# Shaping a nanobody against a VapC toxin

The target is a VapC family toxin from a Paenibacillus type II toxin-antitoxin system. The site is a mostly helical surface, spanning parts of the stretches from residue 16 to 34 and from 61 to 68.

Target sequence: MSRNKVVIDTNIWLYVVAGVPSAVRYLTQLLEQQETDMYYSAVTYIEIYSYSNLDNEKRRVFDQLLSIGKIVEVNEQISRVAADLRAARKKETDKNLKLADACVAATALIQSAVLITNDIDDFKNIEQLKCLNPIDPTELNG

Starting nanobody: QVQLVESGGGLVQAEGSLRLSCLVSGDFYNLLIMGWYRQAPGKQREFVARIFLETLAFYADSVRGRFTISKDNSKKTLYLQMGSLQPEDTAVYYCRLLGRNGYWGQGTQVTVSS

Structure prediction before any mutation:
């Protein structure tokens, strides 16, 4: 049987390091079940490691955390899909789909993966894209 | 290769205490996500406790308040302090390092007599 596939967006990785219980629980369930391949886009790597004030200890934590998934490069195929997604959003709504979001969505489409993100609204109306938000919103409200 | 070796199991009377240790050896990742699991005879292996990063501990409801998970990165050792032990805690206890490949220890027997 083919394994399930997920593309994990930047905000989920950040919530895991921040100790958000639902993010941590979701990730550990995937690891315990071992039925799901985890991917992340190279743009997610860029966003995480370009954070201001990222010290050496935090860097080491992210190195360990991201090792549980597989990085996906922004190759020509993903670039073409991302470009199409951005053009369609602009044509249909006169609004821009952010470049990073387009790459992440394209990666999920090419991998036939579910996109795991807390920002589902950013990805609305992208045909054939499946999204899942694992975050319990009560854990984020102060 | 990574190996996990548990120790500290044994026979103890009800209401007693034990501390389990799990030594990590071999090619070593930081102890990012580690946990303890147990399997009683005839039952499925179940989650006991997990430590995430340095500070976030999670416990099964059945052990909350009685067990404490901790780790010492300098000794490459995960601990489970078990207090107020009951016969229902009798099981083989396994150490686990979660990750893409995942690793299990061989297990250590804990027997709680009434």
């Amino acid at each position: 049987m083919s394994r399930n596939k997920v593309v994990i967006d930047t905000n989920i990785w950040l919530y895991v390091v921040a100790g958000v219980p639902s993010a941590v629980r979701y990730l550990t369930q995937l690891l315990e079940q071992q039925e799901t391949d985890m991917y992340y886009s190279a743009v997610t790597y860029i966003e995480i490691y370009s954070y201001s004030n990222l010290d050496n200890e935090k860097r080491r934590v992210f190195d360990q955390l991201l090792s549980i998934g597989k990085i996906v490069e922004v190759n020509e195929q993903i670039s073409r899909v991302a470009a199409d997604l951005r053009a369609a959003r602009k044509k249909e709504t006169d609004k821009n789909l952010k470049l990073a979001d387009a790459c992440v969505a394209a990666t999920a489409l090419i991998q036939s993966a579910v996109l795991i993100t807390n920002d589902i609204d950013d990805f609305k109306n992208i045909e054939q894209l499946k999204c899942l938000n694992p975050i319990d919103p009560t854990e984020l409200n102060g | 290769q990574v190996q996990l070796v548990e120790s500290g199991g044994g026979l103890v009377q009800a209401e007693g205490s034990l501390r389990l240790s799990c030594l990590v050896s071999g090619d070593f990742y930081n102890l990012l996500i580690m946990g303890w699991y147990r399997q009683a005879p005839g039952k499925q292996r179940e989650f006991v406790a997990r430590i995430f990063l340095e500070t976030l501990a999670f416990y099964a409801d059945s052990v909350r308040g009685r067990f404490t998970i901790s780790k010492d990165n300098s000794k490459k050792t995960l601990y489970l302090q078990m207090g107020s032990l009951q016969p229902e805690d009798t099981a083989v206890y396994y150490c686990r390092l979660l990750g893409r490949n995942g690793y299990w220890g061989q297990g250590t027997q804990v027997t709680v007599s009434s």

Residues are numbered sequentially along each chain, without an antibody numbering scheme. All structures and effects on binding here come from computation, not experiment. Replacements are always in the binder, and each mutant is built on the running best and compared with it.

## CDR2, CDR3 and the edge of CDR1

The starting design has no reliable pose, so its contacts are unknown. What does L56→M/G102→N, in CDR2 and CDR3, do?

Prediction: affinity is higher, and this becomes the running best. M56 rests on target V17, while N102 hydrogen-bonds to the backbone of target L31 and lies against target Q34. The amide may help anchor CDR3, though the replacements are not tested separately.

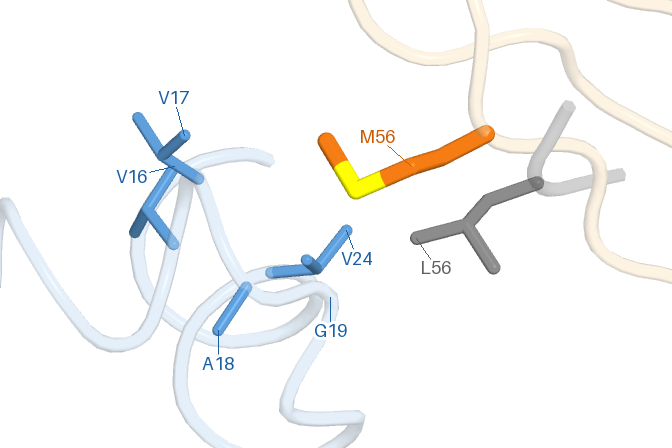
L56→M near target V17 and G19, with the old side chain in gray, the new one in orange and target residues in blue. Only one of the repeated predictions is pictured each time, with dashes for its possible hydrogen bonds; only those that persist from model to model count as bonds in the text.

Binder F58 lies on target V24, and N102 holds that backbone bond. How does F58→W/N102→Y fare?

Prediction: a loss, with no dependable pose. Either larger aromatic could crowd its surroundings.

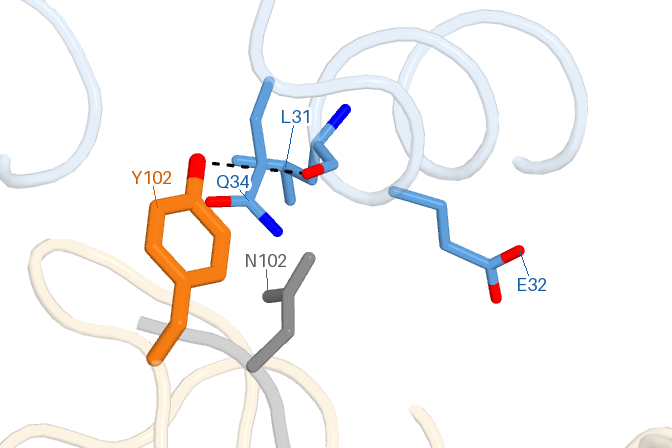
N102→Y beside target L31, E32 and Q34.

In CDR1, binder L31 bonds through its backbone to target Q64, while F52 in CDR2 covers target V16, V24 and L27. What follows from L31→K/F52→G?

Prediction: affinity is much lower, and the pose becomes uncertain. Stripping the ring from a hydrophobic patch is a plausible cause, although the lysine may contribute.

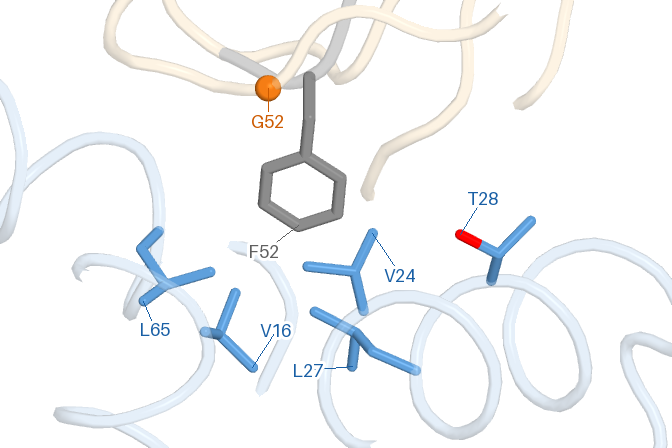
F52→G by target V16, V24 and L27.

Binder R50 only grazes target T28 and E32, and N102 still meets target L31 and Q34. What about R50→N/N102→R?

Prediction: essentially no change, so the running best stays. N50 grazes target T28, and R102 bonds to the backbone of target E32, packing against it and Q34. One backbone bond may be standing in for another.

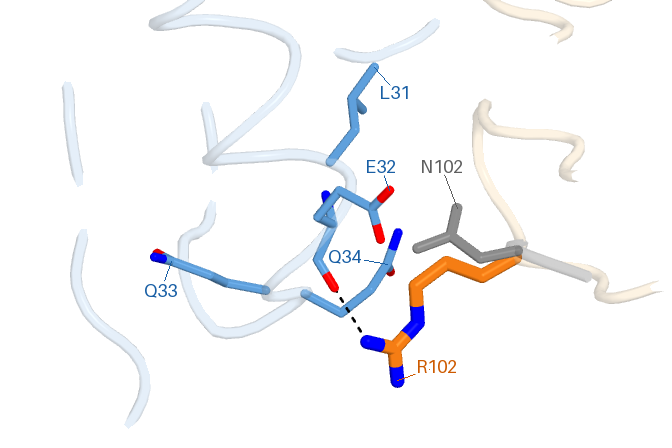
N102→R alongside target L31, E32 and Q34.

M56→L/N102→S alters the residues touching target V17, L31 and Q34. Does it matter?

Prediction: the effect is neutral, and neither replacement is kept. L56 skims target G19, S102 touches target Q34 without the backbone bond, and binder R50 gains a salt bridge to target E32. This mutant differs from the start only at 102, suggesting that the earlier gain did not require methionine.

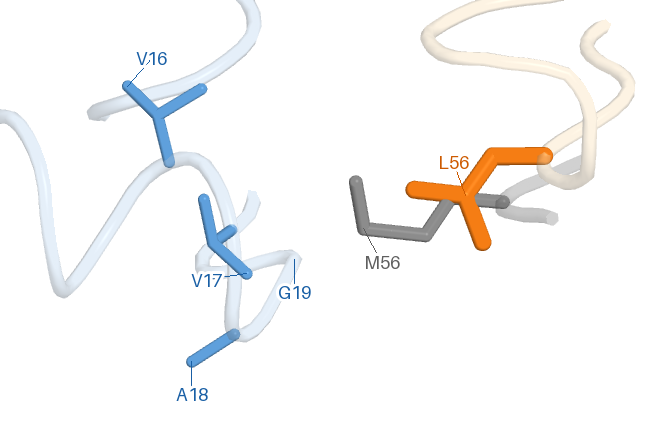
M56→L next to target V17 and G19.

Binder L53 in CDR2 sits against target V61, Q64 and L65. What happens with L53→F/N102→I, which also removes the hydrogen-bonding amide?

Prediction: affinity is about level, and the running best stands. F53 meets target V16, V61 and L65, and I102 meets target E32 and Q34. Binder R50 and R96 also engage target E32, perhaps offsetting the missing bond.

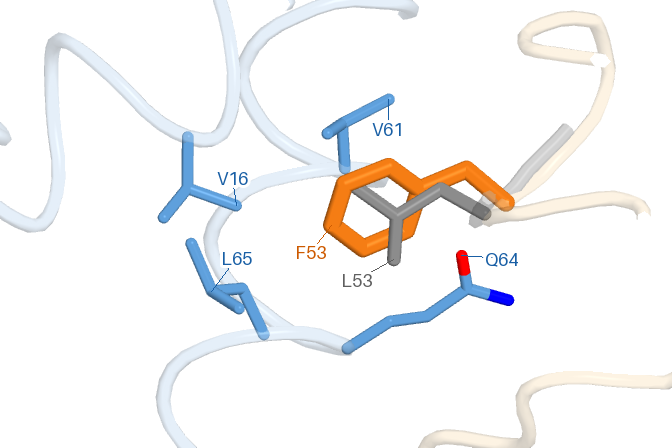
L53→F among target V16, V61, Q64 and L65.

Next door, binder E54 hardly reaches target Q64. What does E54→Y bring?

Prediction: no appreciable change, so E54 stays. The tyrosine leans on target V61, but this seemingly peripheral contact adds little.

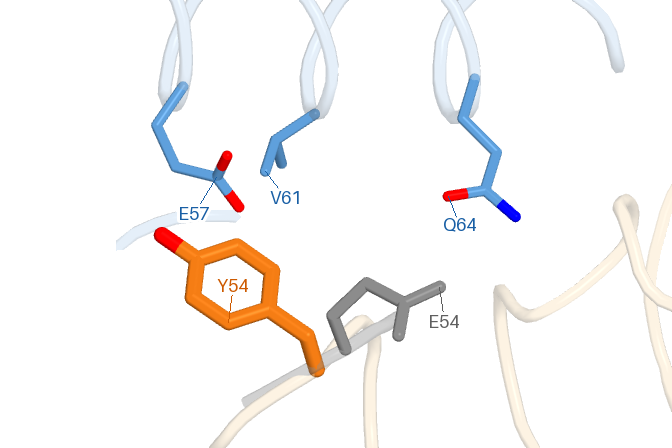
E54→Y near target E57, V61 and Q64.

## CDR1 and the loops beside it

Binder L32 nestles against target Q64, L65 and I68. In CDR3, L98 touches target E32, G99 brushes target L31, and N102 bonds to that leucine's backbone. How does L32→R/L98→I/G99→S/N102→Y do?

Prediction: it strongly destabilizes the complex, leaving no trustworthy pose. A charge pushed toward hydrophobic residues is one suspect among four, and tyrosine at 102 again accompanies an unresolved pose.

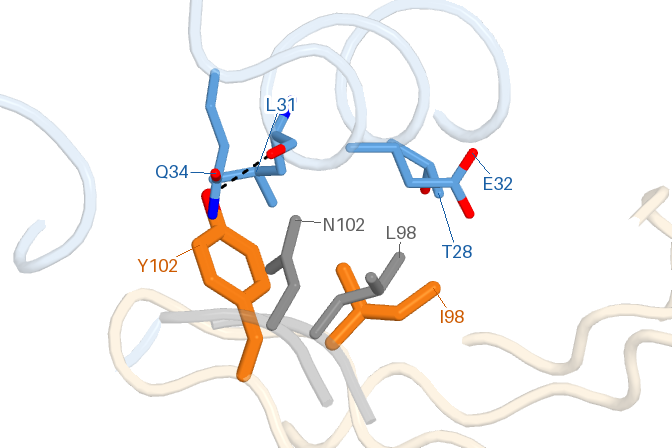
N102→Y and L98→I with target T28, L31, E32 and Q34.

Binder L31 contacts target Q64 through its backbone. What is the effect of L31→I alone?

Prediction: positive, and I31 joins the running best. The same hydrogen bond remains, so the contacts do not explain the gain. Branching close to the backbone might favor a useful CDR1 shape.

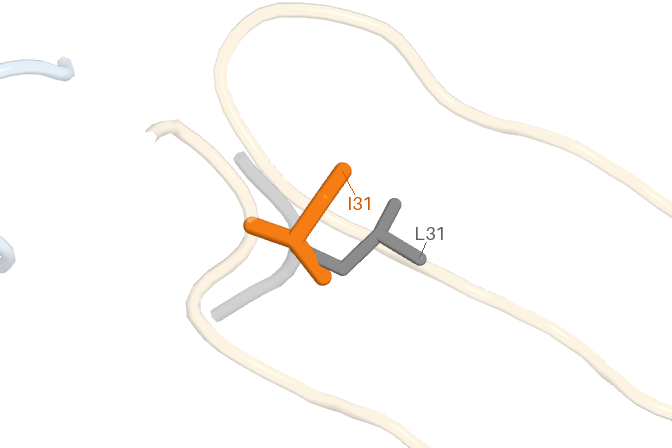
L31→I, with no target residue close enough to draw.

Binder Y29 in CDR1 just reaches target Q64, and R100 in CDR3 bonds to the backbone of target S67. Where does Y29→F/R100→K lead?

Prediction: a gain, and both are carried forward. F29 packs against target D63 and Q64 and adds a backbone bond to Q64. K100 merely brushes target S67 and I68, and binder L53 slips off target V61. Closer seating of CDR1 may outweigh those losses.

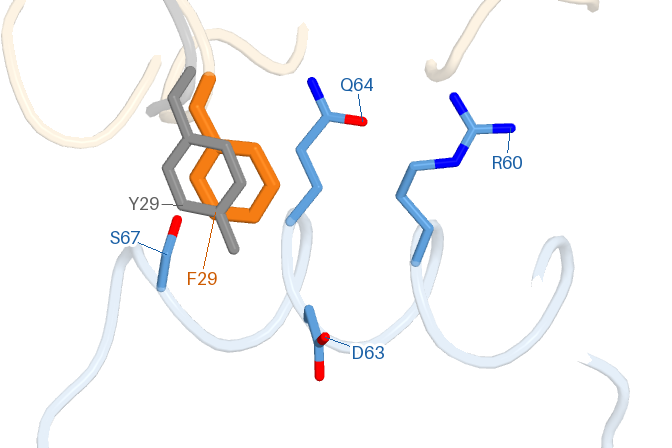
Y29→F beside target R60, D63, Q64 and S67.

Binder L32 lies on target Q64, L65 and I68, and L98 now rests on target L31 and E32. What comes of L32→M/L98→D?

Prediction: a large loss, with no settled pose. An aspartate would face a leucine and a like-charged glutamate, a likely mismatch, though the methionine may also fit poorly.

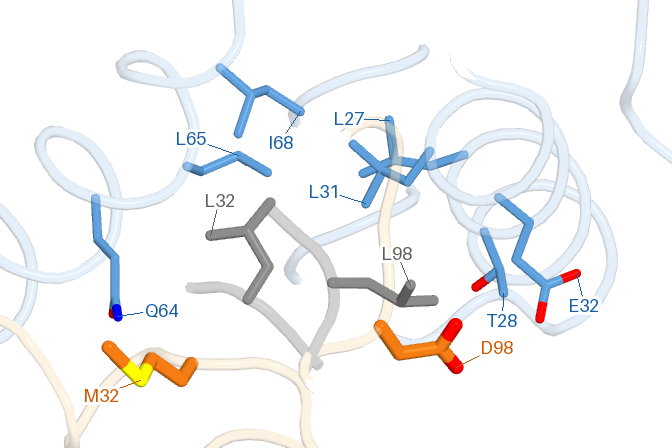
L32→M/L98→D laid onto the earlier design's pose, with target L31, E32, L65 and I68.

Binder N30 in CDR1 hydrogen-bonds to target S67, while L53 lightly touches target V16, V17 and Q64. How about N30→Q/L53→F?

Prediction: affinity is lower. Q30 finds no lasting contact, while F53 packs against target V17, V61 and L65. Since F53 appeared in a neutral mutant earlier, suspicion falls on the longer amide missing its hydrogen bond.

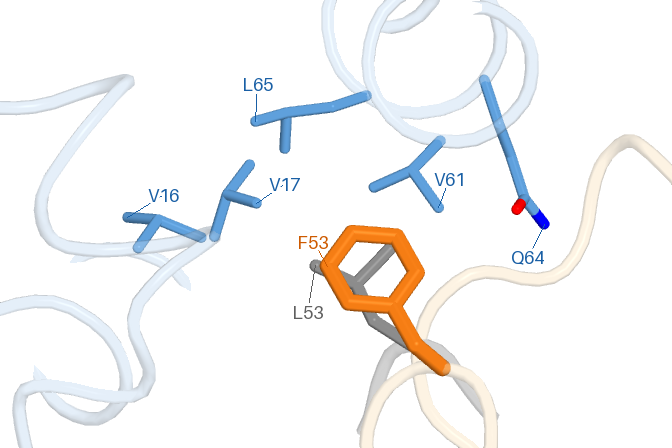
L53→F near target V16, V17, V61 and L65.

Binder F28 skims target Q64, L32 meets target Q64, L65 and I68, M56 now lies on target G19, and A57 has no regular partner. What does F28→T/L32→V/M56→L/A57→I do across CDR1 and CDR2?

Prediction: it stabilizes the complex, and all four enter the running best. Their contacts stay the same, but binder L53 regains target V61. The smaller valine might let the loops settle closer, although no single replacement can be credited.

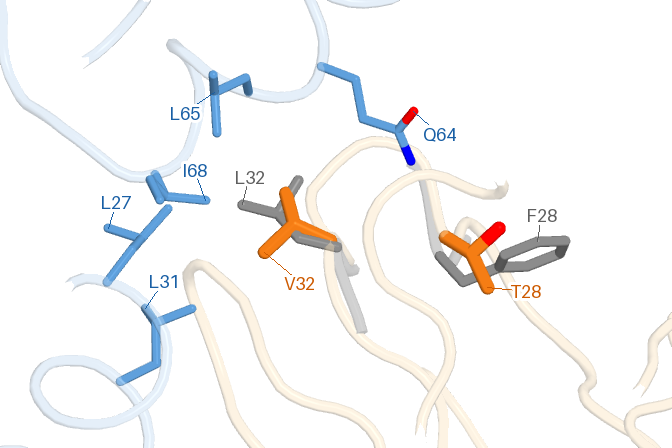
L32→V and F28→T with target Q64, L65 and I68.

## The loops facing target L31 and the hydrophobic patch

Binder G99 makes glancing contact with target L31 and I68. What happens with G99→T?

Prediction: the effect is strongly negative. T99 only brushes target L31, Q34 and I68. Binder I33 and R96 gain contacts with target L31 and E32, respectively, but binder F29 loses its packing on target D63, Q64 and S67. Glycine's small size or flexibility probably lets CDR3 and CDR1 fit at once.

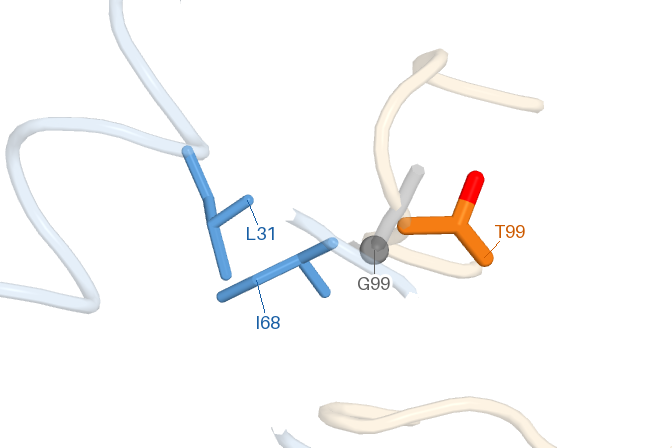
G99→T by target L31 and I68.

Binder I31 bonds through its backbone to target Q64, and L53 touches target V61. How does I31→L/L53→H compare?

Prediction: affinity falls sharply. Both contacts survive, but binder V32 loses target L65, and binder F52 shifts from target V24 and L27 toward L65. Undoing the earlier isoleucine gain may combine with a polar ring unsettling hydrophobic packing.

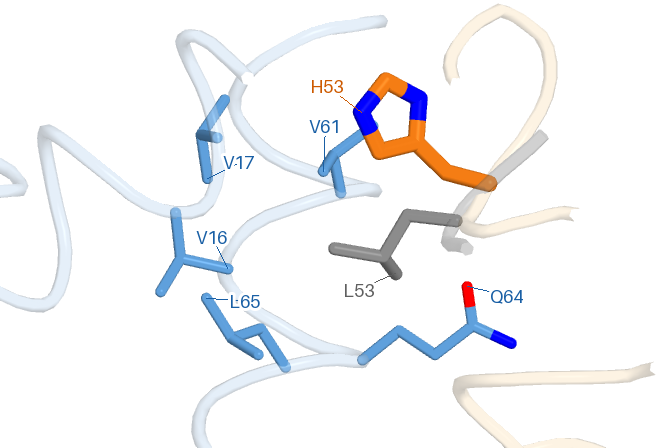
L53→H among target V16, V17, V61 and L65.

Binder F52 covers target V16, V24 and L27, while K100 grazes target S67 and I68. What results from F52→R/K100→L?

Prediction: the complex is greatly destabilized, and no pose is well supported. A charge on this nonpolar patch is likely costly, though the leucine's share is unknown.

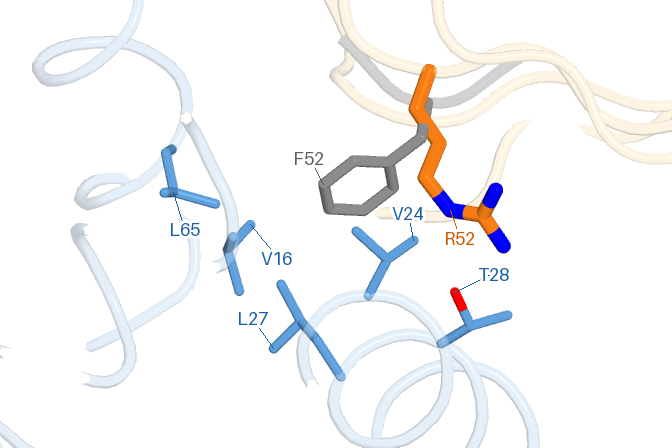
F52→R laid onto the earlier design's pose, facing target V16, V24 and L27.

## What this target wants

The best design overall comes from the F28→T/L32→V/M56→L/A57→I mutant and retains F29, I31, K100 and N102. Its predicted affinity is far higher than the start's, and its interface is modelled with confidence.

Final sequence: QVQLVESGGGLVQAEGSLRLSCLVSGDTFNIVIMGWYRQAPGKQREFVARIFLETLIFYADSVRGRFTISKDNSKKTLYLQMGSLQPEDTAVYYCRLLGKNNYWGQGTQVTVSS

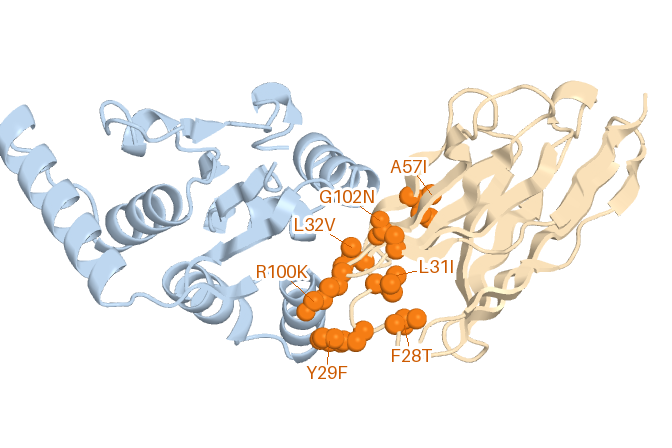
The final complex, with the target in pale blue, the binder in pale orange and side chains that differ from the start as orange spheres.

The predictions favor a hydrophobic CDR2, with F52 over target V16, V24 and L27, F58 on target V24, and L53 on target V61. In CDR1 they favor F29 along target D63, Q64 and S67, the short amide of N30 bonding to target S67, branched I31 with its backbone bond to target Q64, and a compact aliphatic residue at 32 against target L65 and I68.

Target E32 takes a salt bridge from binder R50, a hydrogen bond from framework Y37 and packing from L98. Binder positions 54, 56 and 102 appear more forgiving, although both mutants with tyrosine at 102 show predicted losses.

The clearest warning is to keep glycine at binder position 99. Mutants with several replacements also argue, less directly, against removing the ring at 52, lengthening the amide at 30, placing histidine at 53, or putting charge at 32, 52 or 98.